The target is a non-specific lipid-transfer protein from Mesangiospermae.

Target sequence: MLMRPGAMALTCPDVVKPLMQCVQYLIGEALLPAPACCDGVKQLKSMVTTPEDKRFACDCAKQAASHYPNLNDDAVRDLPNKCNSPISFPISKSIDCSTIG

Starting minibinder sequence: SLTKRAILLLVFLFVFIKDPELKKRVEEIIKEISKFHKKAEGMSRKEFEGKEPLLKEILELIEKLRVAVEEKDDVKEQKKYIKQIFEVAKKLNN

The two are predicted to dock like this:
């Protein structure tokens, strides 16, 4: 889809589904994210455009990560840059999402 | 590891599951597998290898659950596979 419908609200499944291709990298069993994982990161970047969307996506990731305390924080933090797809909001289980402008 | 993979996949599926009771049961499964993960730190390689078939069975059931959640949106199948995963996860800690 070339443009997002104006009435469509971002949901937590929308945030998480693109990252399901990243499991091997996120658990530390691959040094680099696979092409499909990076396609997911690019998709996430394109969906998350406003400060509100960024805070919501941050909360979704943080809530999901709360069920997996052994997740590698470095892998999560480094993922966008390793995909050459830097995002303007942090992906971290330790950040205060209310600070995202 | 098979344990980390199972936990992360279940965390993803927890986000997708709509039924609150089923979400709660997936949380319980994550806790059981996480409990095993902590115990595994003290296991010999041979002891862990004895549990590996159970972890492989869990991963096969997780894939079936993923299909029931993402592709079929079939609550009856979701309940079936969640129950089966929980039964196998309890065996990890026996």
């Amino acid at each position: 889809m070339l443009m997002r419908p104006g009435a469509m609200a971002l949901t937590c499944p929308d945030v998480v589904k693109p990252l399901m291709q990243c499991v091997q990298y996120l658990i530390g069993e691959a040094l680099l994210p696979a092409p499909a994982c990076c396609d997911g990161v690019k998709q996430l970047k394109s969906m998350v455009t406003t400060p509100e969307d960024k805070r919501f996506a941050c909360d979704c990731a943080k809530q999901a990560a709360s069920h997996y305390p052994n997740l590698n924080d470095d892998a999560v933090r480094d993922l966008p840059n390793k995909c050459n797809s830097p995002i303007s909001f942090p992906i971290s289980k330790s950040i205060d999402c209310s600070t995202i402008g | 590891s098979l344990t980390k993979r199972a936990i992360l996949l279940l965390v993803f599926l927890f986000v997708f599951i709509k039924d609150p009771e089923l979400k709660k049961r997936v949380e319980e499964i994550i806790k059981e597998i996480s409990k095993f993960h902590k115990k595994a730190e003290g296991m010999s390689r041979k002891e862990f290898e004895g549990k590996e078939p159970l972890l492989k069975e869990i991963l096969e059931l997780i894939e079936k659950l993923r299909v029931a959640v993402e592709e079929k949106d079939d609550v009856k199948e979701q309940k079936k596979y969640i129950k089966q995963i929980f039964e196998v996860a309890k065996k990890l800690n026996n």

Every structure and every effect on binding reported here comes from computation rather than experiment.

The first mutant assessed, K4L/F12Y, is predicted to underperform the starting design, which remains the template. In the template's first helix, K4 lies against target I27, and F12 occupies a nonpolar patch of target V16, L19, M20 and V23. The mutant cannot be placed reliably on the target, so its contacts are unknown and neither substitution can be singled out.

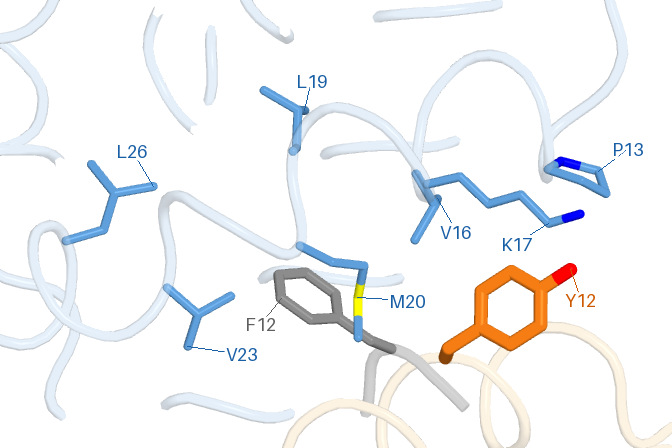
F12Y near target V16, L19, M20 and V23, with the old side chain in gray, the new one in orange and target residues in blue. Dashes in these pictures mark polar contacts in a single prediction; only those that persist from model to model count as bonds in the text.

By the model's reckoning, F12G/V15W is a weaker binder than the template. Glycine removes the binder's ring at position 12 and tends to destabilize helices, while tryptophan adds bulk where binder V15 meets target C12, P13 and V16. Either could spoil the fit, but no dependable structure emerges to distinguish them.

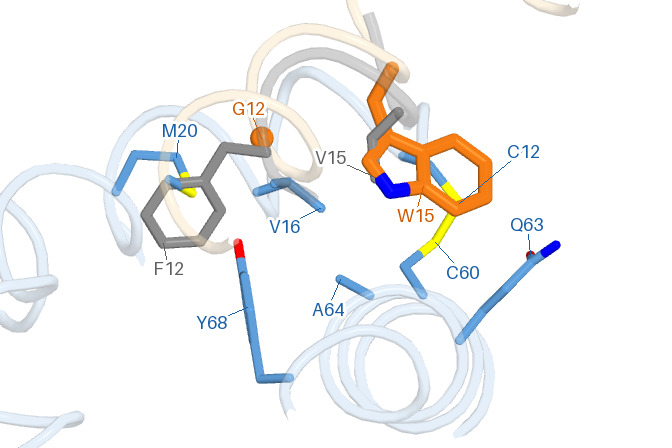
V15W and F12G beside target C12, V16, M20 and A64.

After R5D/E70D, the binder is predicted to bind more loosely. In the template, R5 hydrogen-bonds to target Q24 and E70, on the third helix, rests on target M20. The short aspartates may reach neither partner, although the mutant's placement is too uncertain to confirm this.

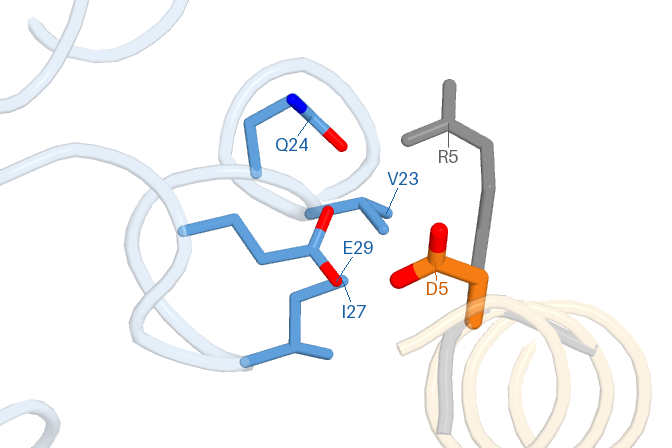
R5D overlaid on the template's pose, with target V23, Q24, I27 and E29.

Versus the template, K4A/R5N/V11F/F16Q is expected to be the weaker binder. It shortens the side chains that reach target I27 and Q24, enlarges the one against target A64 and H67, and puts a polar amide in place of the ring covering target P13, V16, K17 and M20. With no credible bound arrangement, the cause stays unresolved.

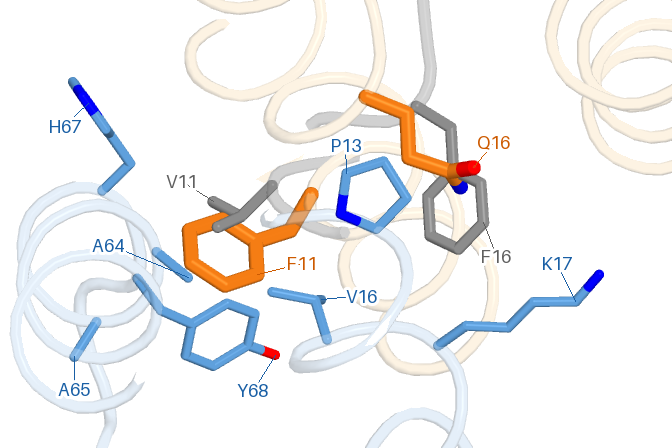
V11F and F16Q with target P13, V16, K17, A64 and H67.

The complex formed by the target and the binder bearing F12Y/F16A/H37F/E41K is predicted to be tighter, and this mutant becomes the template. The binder shifts, and its Y12 lies on target P13, K17 and M20, much of the surface formerly covered by binder F16, while A16 only grazes P13. The alanine may make room for the tyrosine, which would fit the poorer result when F12Y appears alongside F16.

On the binder's second helix, F37 meets target P69, whereas histidine only brushed target N70, as binder K41 now does. Binder K4 gains a salt bridge to target E29, binder L8 exchanges target L26 for M20, and binder S1 and R5 lose their hydrogen bonds to the target. The gain belongs to the substitutions as a group.

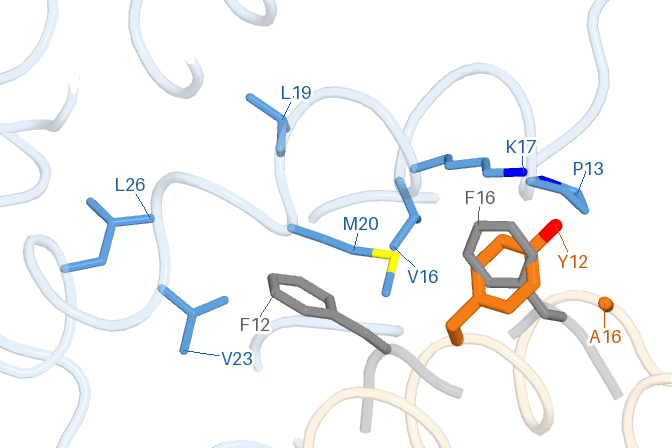
F12Y and F16A with target P13, V16, K17 and M20.

Owing to F14Y/A16L, the modelled complex weakens. Binder F14 contacts target Q63 and H67, whereas tyrosine gives up Q63 and adds a hydrogen bond to H67. Binder L16 sits more fully on target P13 than alanine does, but binder F37 leaves target P69. The new contacts apparently fail to repay those lost.

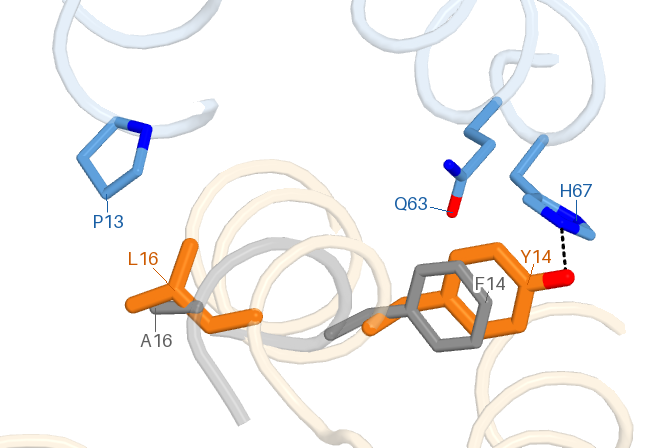
F14Y and A16L with target P13, Q63 and H67.

When L9A/I30V is assessed, the binder is predicted to underperform the template by a wide margin. Template L9 only skims target M20, and I30, on the second helix, leans on target H67. Trimming both may loosen the interface or the binder's own core, but the mutant yields no trustworthy pose in which to check.

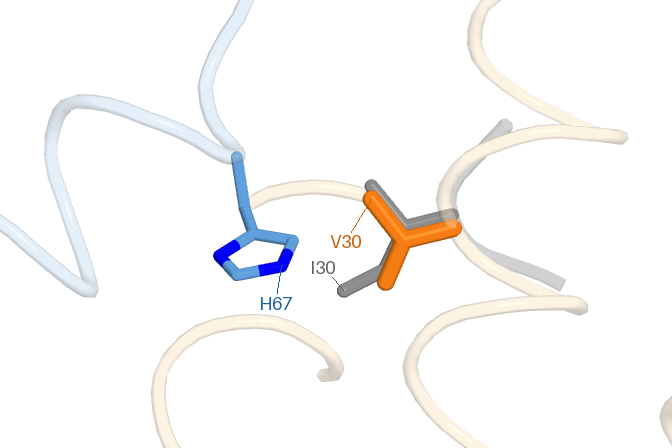
I30V beside target H67.

The model rates L8I/Y12K a much weaker binder than the template and finds no convincing placement for it. Binder L8 normally contacts target M20, V23 and Y68, and binder Y12 spans target P13, K17 and M20. Lysine would remove the ring and bring a positive charge near target K17, a plausible penalty, though this pair does not isolate it.

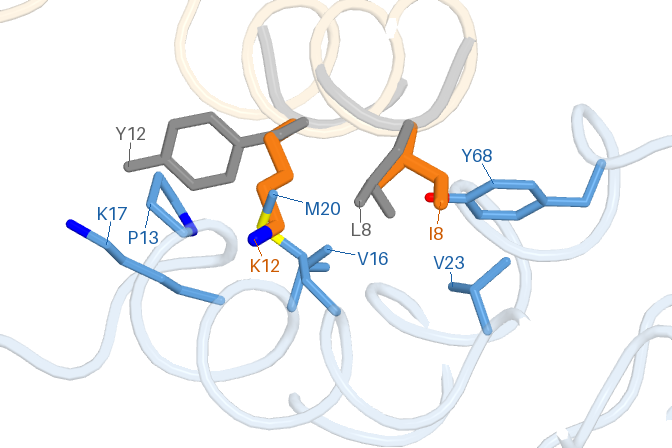
Y12K and L8I overlaid on the template's pose, with target P13, K17, M20, V23 and Y68.

After F37I/E87K, the binder is expected to bind tighter, and both substitutions are carried forward. Binder I37 gives up the contact that phenylalanine makes with target P69, and position 87, on the fourth helix, has no lasting target contact before or after. Binder L8 also parts from target Y68, and binder E27 loses its hydrogen bond to target H67. These contacts do not explain the improvement.

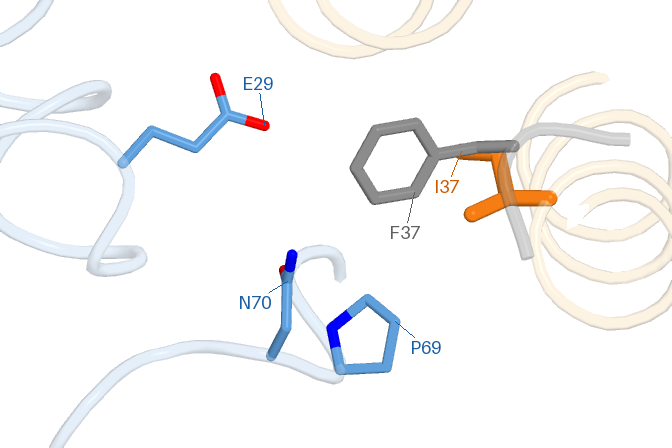
F37I with target E29, P69 and N70.

Versus the template, R45E is predicted to be an equally good binder, and it is not retained. Neither side chain at this third-helix position engages the target, which may be why charge reversal is tolerated. Elsewhere, binder E27 trades packing against target H67 for a hydrogen bond, and binder I7 slips off target Y68.

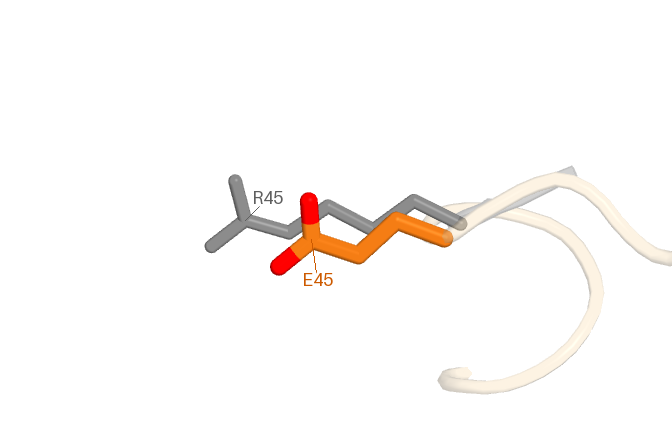
R45E, with the template overlaid on the mutant's pose and no target residue near enough to draw.

The complex formed with the binder bearing L8I alone is computed to be tighter, making this the new template. Isoleucine keeps leucine's contacts with target M20 and V23 and adds target Y68, so its branching may suit this nonpolar surface better. The result also points to Y12K as the liability in the earlier pair, although the template has since changed.

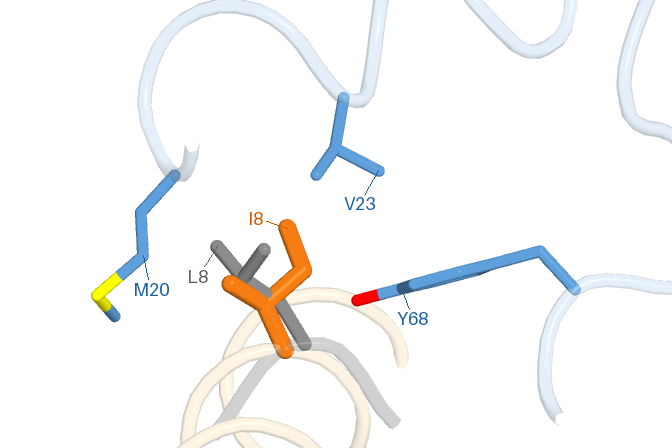
L8I with target M20, V23 and Y68.

Owing to K4Y/I7L, the predicted complex strengthens, and both substitutions join the template. Binder Y4 replaces lysine's salt bridge to target E29 with a hydrogen bond and lies against both E29 and target I27. Binder L7 settles on target Y68, which isoleucine scarcely reaches. Broader nonpolar contact probably helps, but the two contributions cannot be separated.

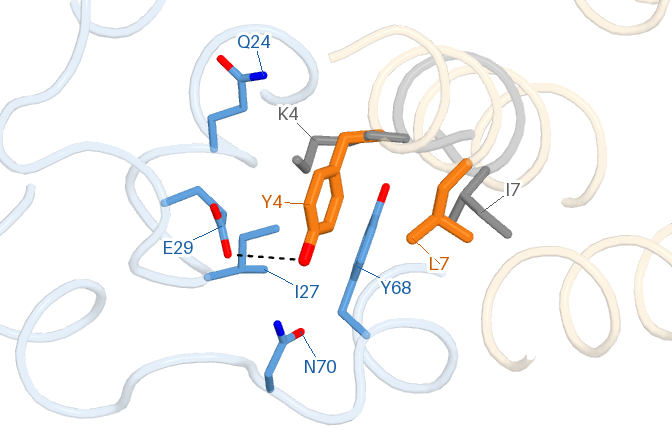
K4Y and I7L with target I27, E29 and Y68.

Assessed next, I8F/E70D falls far below the template in predicted binding. Binder F8 retains target V23 and Y68 but leaves M20 for Q24 and I27, and binder D70 loses glutamate's faint contact with target K17. Binder F14 gains target Q63. The ring at position 8 may be too large for the site, though the aspartate could also contribute.

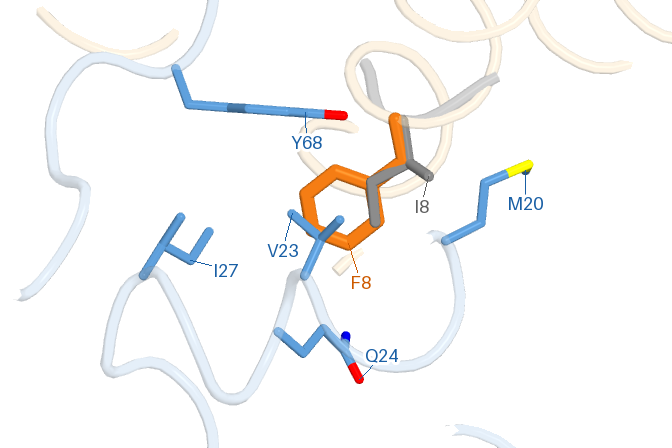
I8F with target M20, V23, Q24, I27 and Y68.

By the model's reckoning, Y4E/E70N is a far weaker binder than the template. Binder E4 still touches target I27 and E29 and hydrogen-bonds to target Q24, but it sets a negative charge beside E29, tyrosine's former hydrogen-bond partner. Repulsion is a likely cause, with a possible share for binder position 70, which no longer reaches target K17.

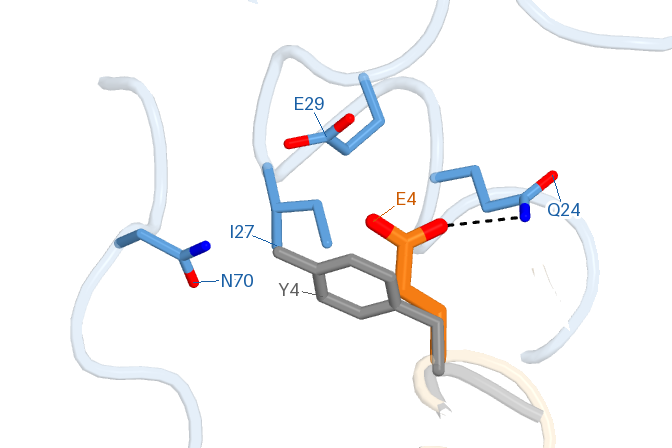
Y4E with target Q24, I27 and E29.

After Y4A/L7I/I8L/I37H, the binder is expected to bind much more loosely. Binder A4 loses target I27 and E29, binder I7 and L8 largely withdraw from target Y68, and binder F14 leaves target H67. Binder position 37 stays out of contact. The combined loss of packing along the first helix probably accounts for the decline.

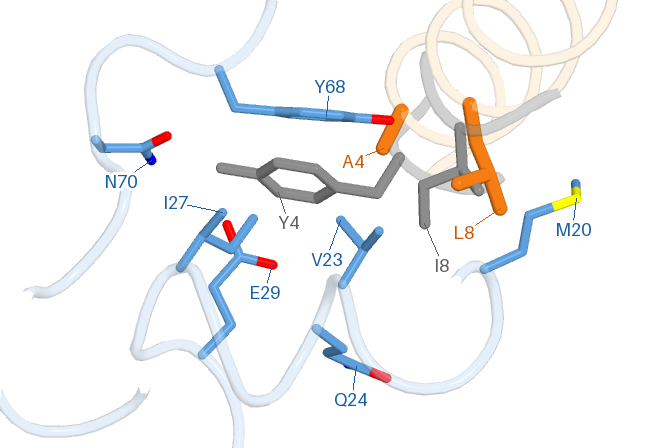
I8L and Y4A with target M20, V23, I27, E29 and Y68.

Versus the template, I8Y/E70W is predicted to be the weaker binder by far. Binder Y8 keeps isoleucine's partners, target M20, V23 and Y68, while binder W70 rests on target P13 instead of grazing K17. Binder F14 and V15 gain target Q63 and P13, respectively. The contacts offer no clear explanation, although this second poor result with a ring at position 8 suggests crowding.

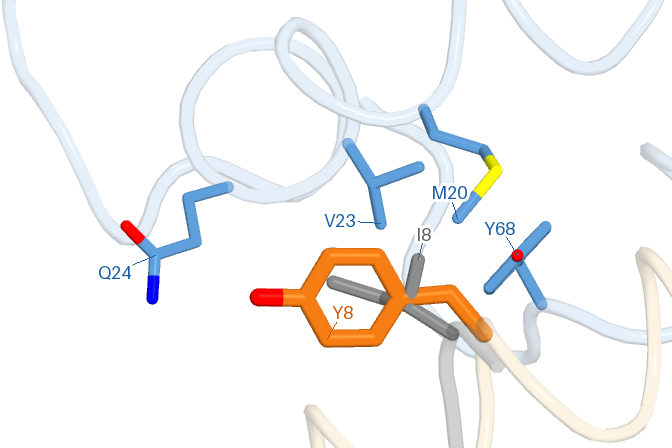
I8Y with target M20, V23, Q24 and Y68.

The complex formed with the binder bearing Y4L/S34V is predicted to be tighter, and this mutant becomes the template. Binder L4 gives up target E29 and lies against target Q24 and I27, while binder V34 reaches target P69 from a position where serine has no stable contact. Either nonpolar side chain may supply the gain, and a polar bond to E29 appears dispensable. Leucine also occupies position 4 in the unsuccessful K4L/F12Y, but among different binder residues.

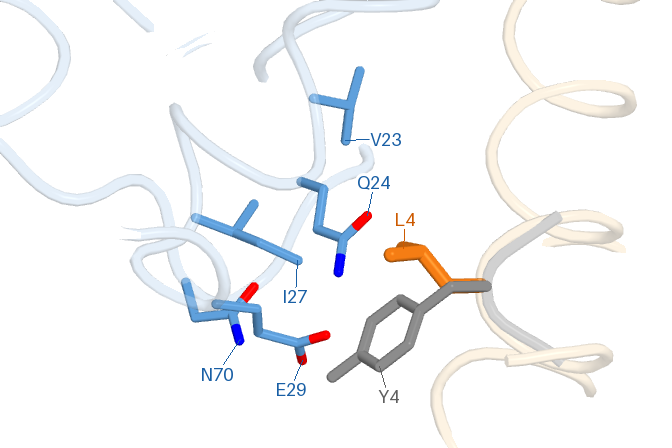
Y4L with target V23, Q24, I27 and E29.

With E70I, the modelled complex stays about as strong as before, and the template is kept. Binder E70 now forms a salt bridge with target K17, whereas isoleucine makes no persistent contact. The bridge thus seems to contribute little, as is common for charge pairs exposed to water.

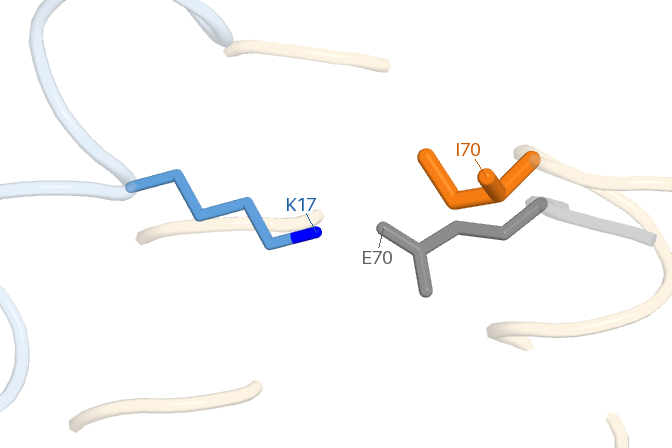
E70I beside target K17.

On assessment, I30K is predicted to underperform the template. Lysine lies against target H67 as isoleucine does, but binder E27 exchanges its hydrogen bond to H67 for simple packing, and binder F14 gains target Q63. A flexible, charged side chain may support the histidine less well, or may draw binder E27 out of position.

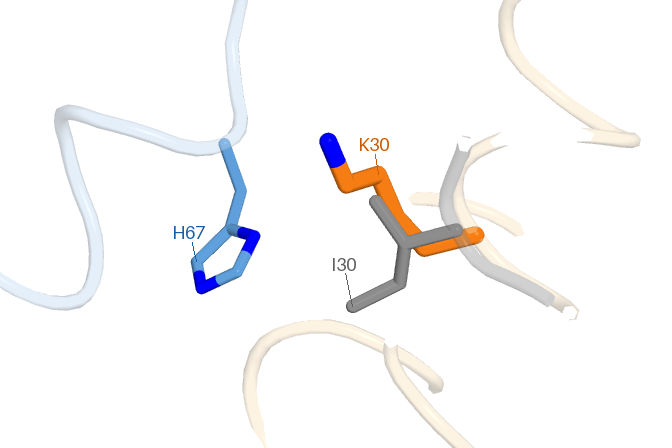
I30K beside target H67.

The best design overall is the template established by Y4L/S34V. It differs from the start by K4L/I7L/L8I/F12Y/F16A/S34V/H37I/E41K/E87K, has a confidently modelled interface, and is predicted to bind far better.

Final sequence: SLTLRALILLVYLFVAIKDPELKKRVEEIIKEIVKFIKKAKGMSRKEFEGKEPLLKEILELIEKLRVAVEEKDDVKEQKKYIKQIFKVAKKLNN

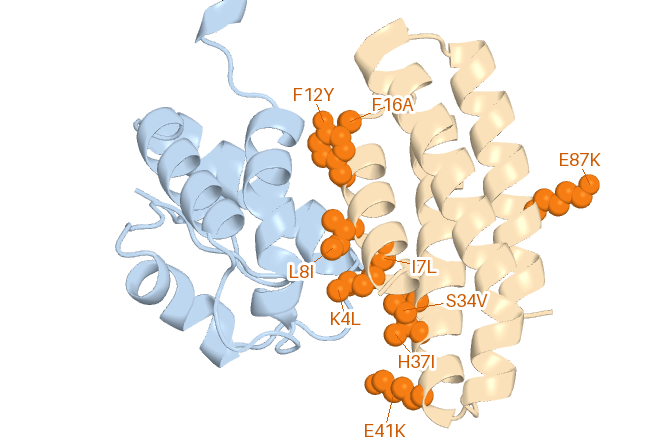
The whole final complex, with the target in pale blue, the binder in pale orange and side chains that differ from the start as orange spheres.

Against this target, the predictions favor a binder whose first helix presents a row of moderately sized aliphatic side chains: L4 on target Q24 and I27, L7 on target Y68, I8 on target M20 and V23, V11 on target A64, H67 and Y68, and V15 on target C12 and V16. Rings suit binder position 12, where tyrosine covers target P13, K17 and M20 in company with a small residue at 16, and position 14, where phenylalanine meets target H67. From the second helix, they favor a hydrogen-bonding E27 and a nonpolar I30 at target H67, with V34 on target P69. The salt bridge from binder E70 to target K17 appears optional.

The predictions disfavor lysine at binder position 30 and, on the less direct evidence of combined substitutions, an acid at 4 near target E29, lysine or glycine at 12, rings at 8, 11 or 15, and shortened side chains at 9 and 30. Throughout, they appear to reward side chains that fit the target's nonpolar surface more than those that simply add bulk or polar bonds.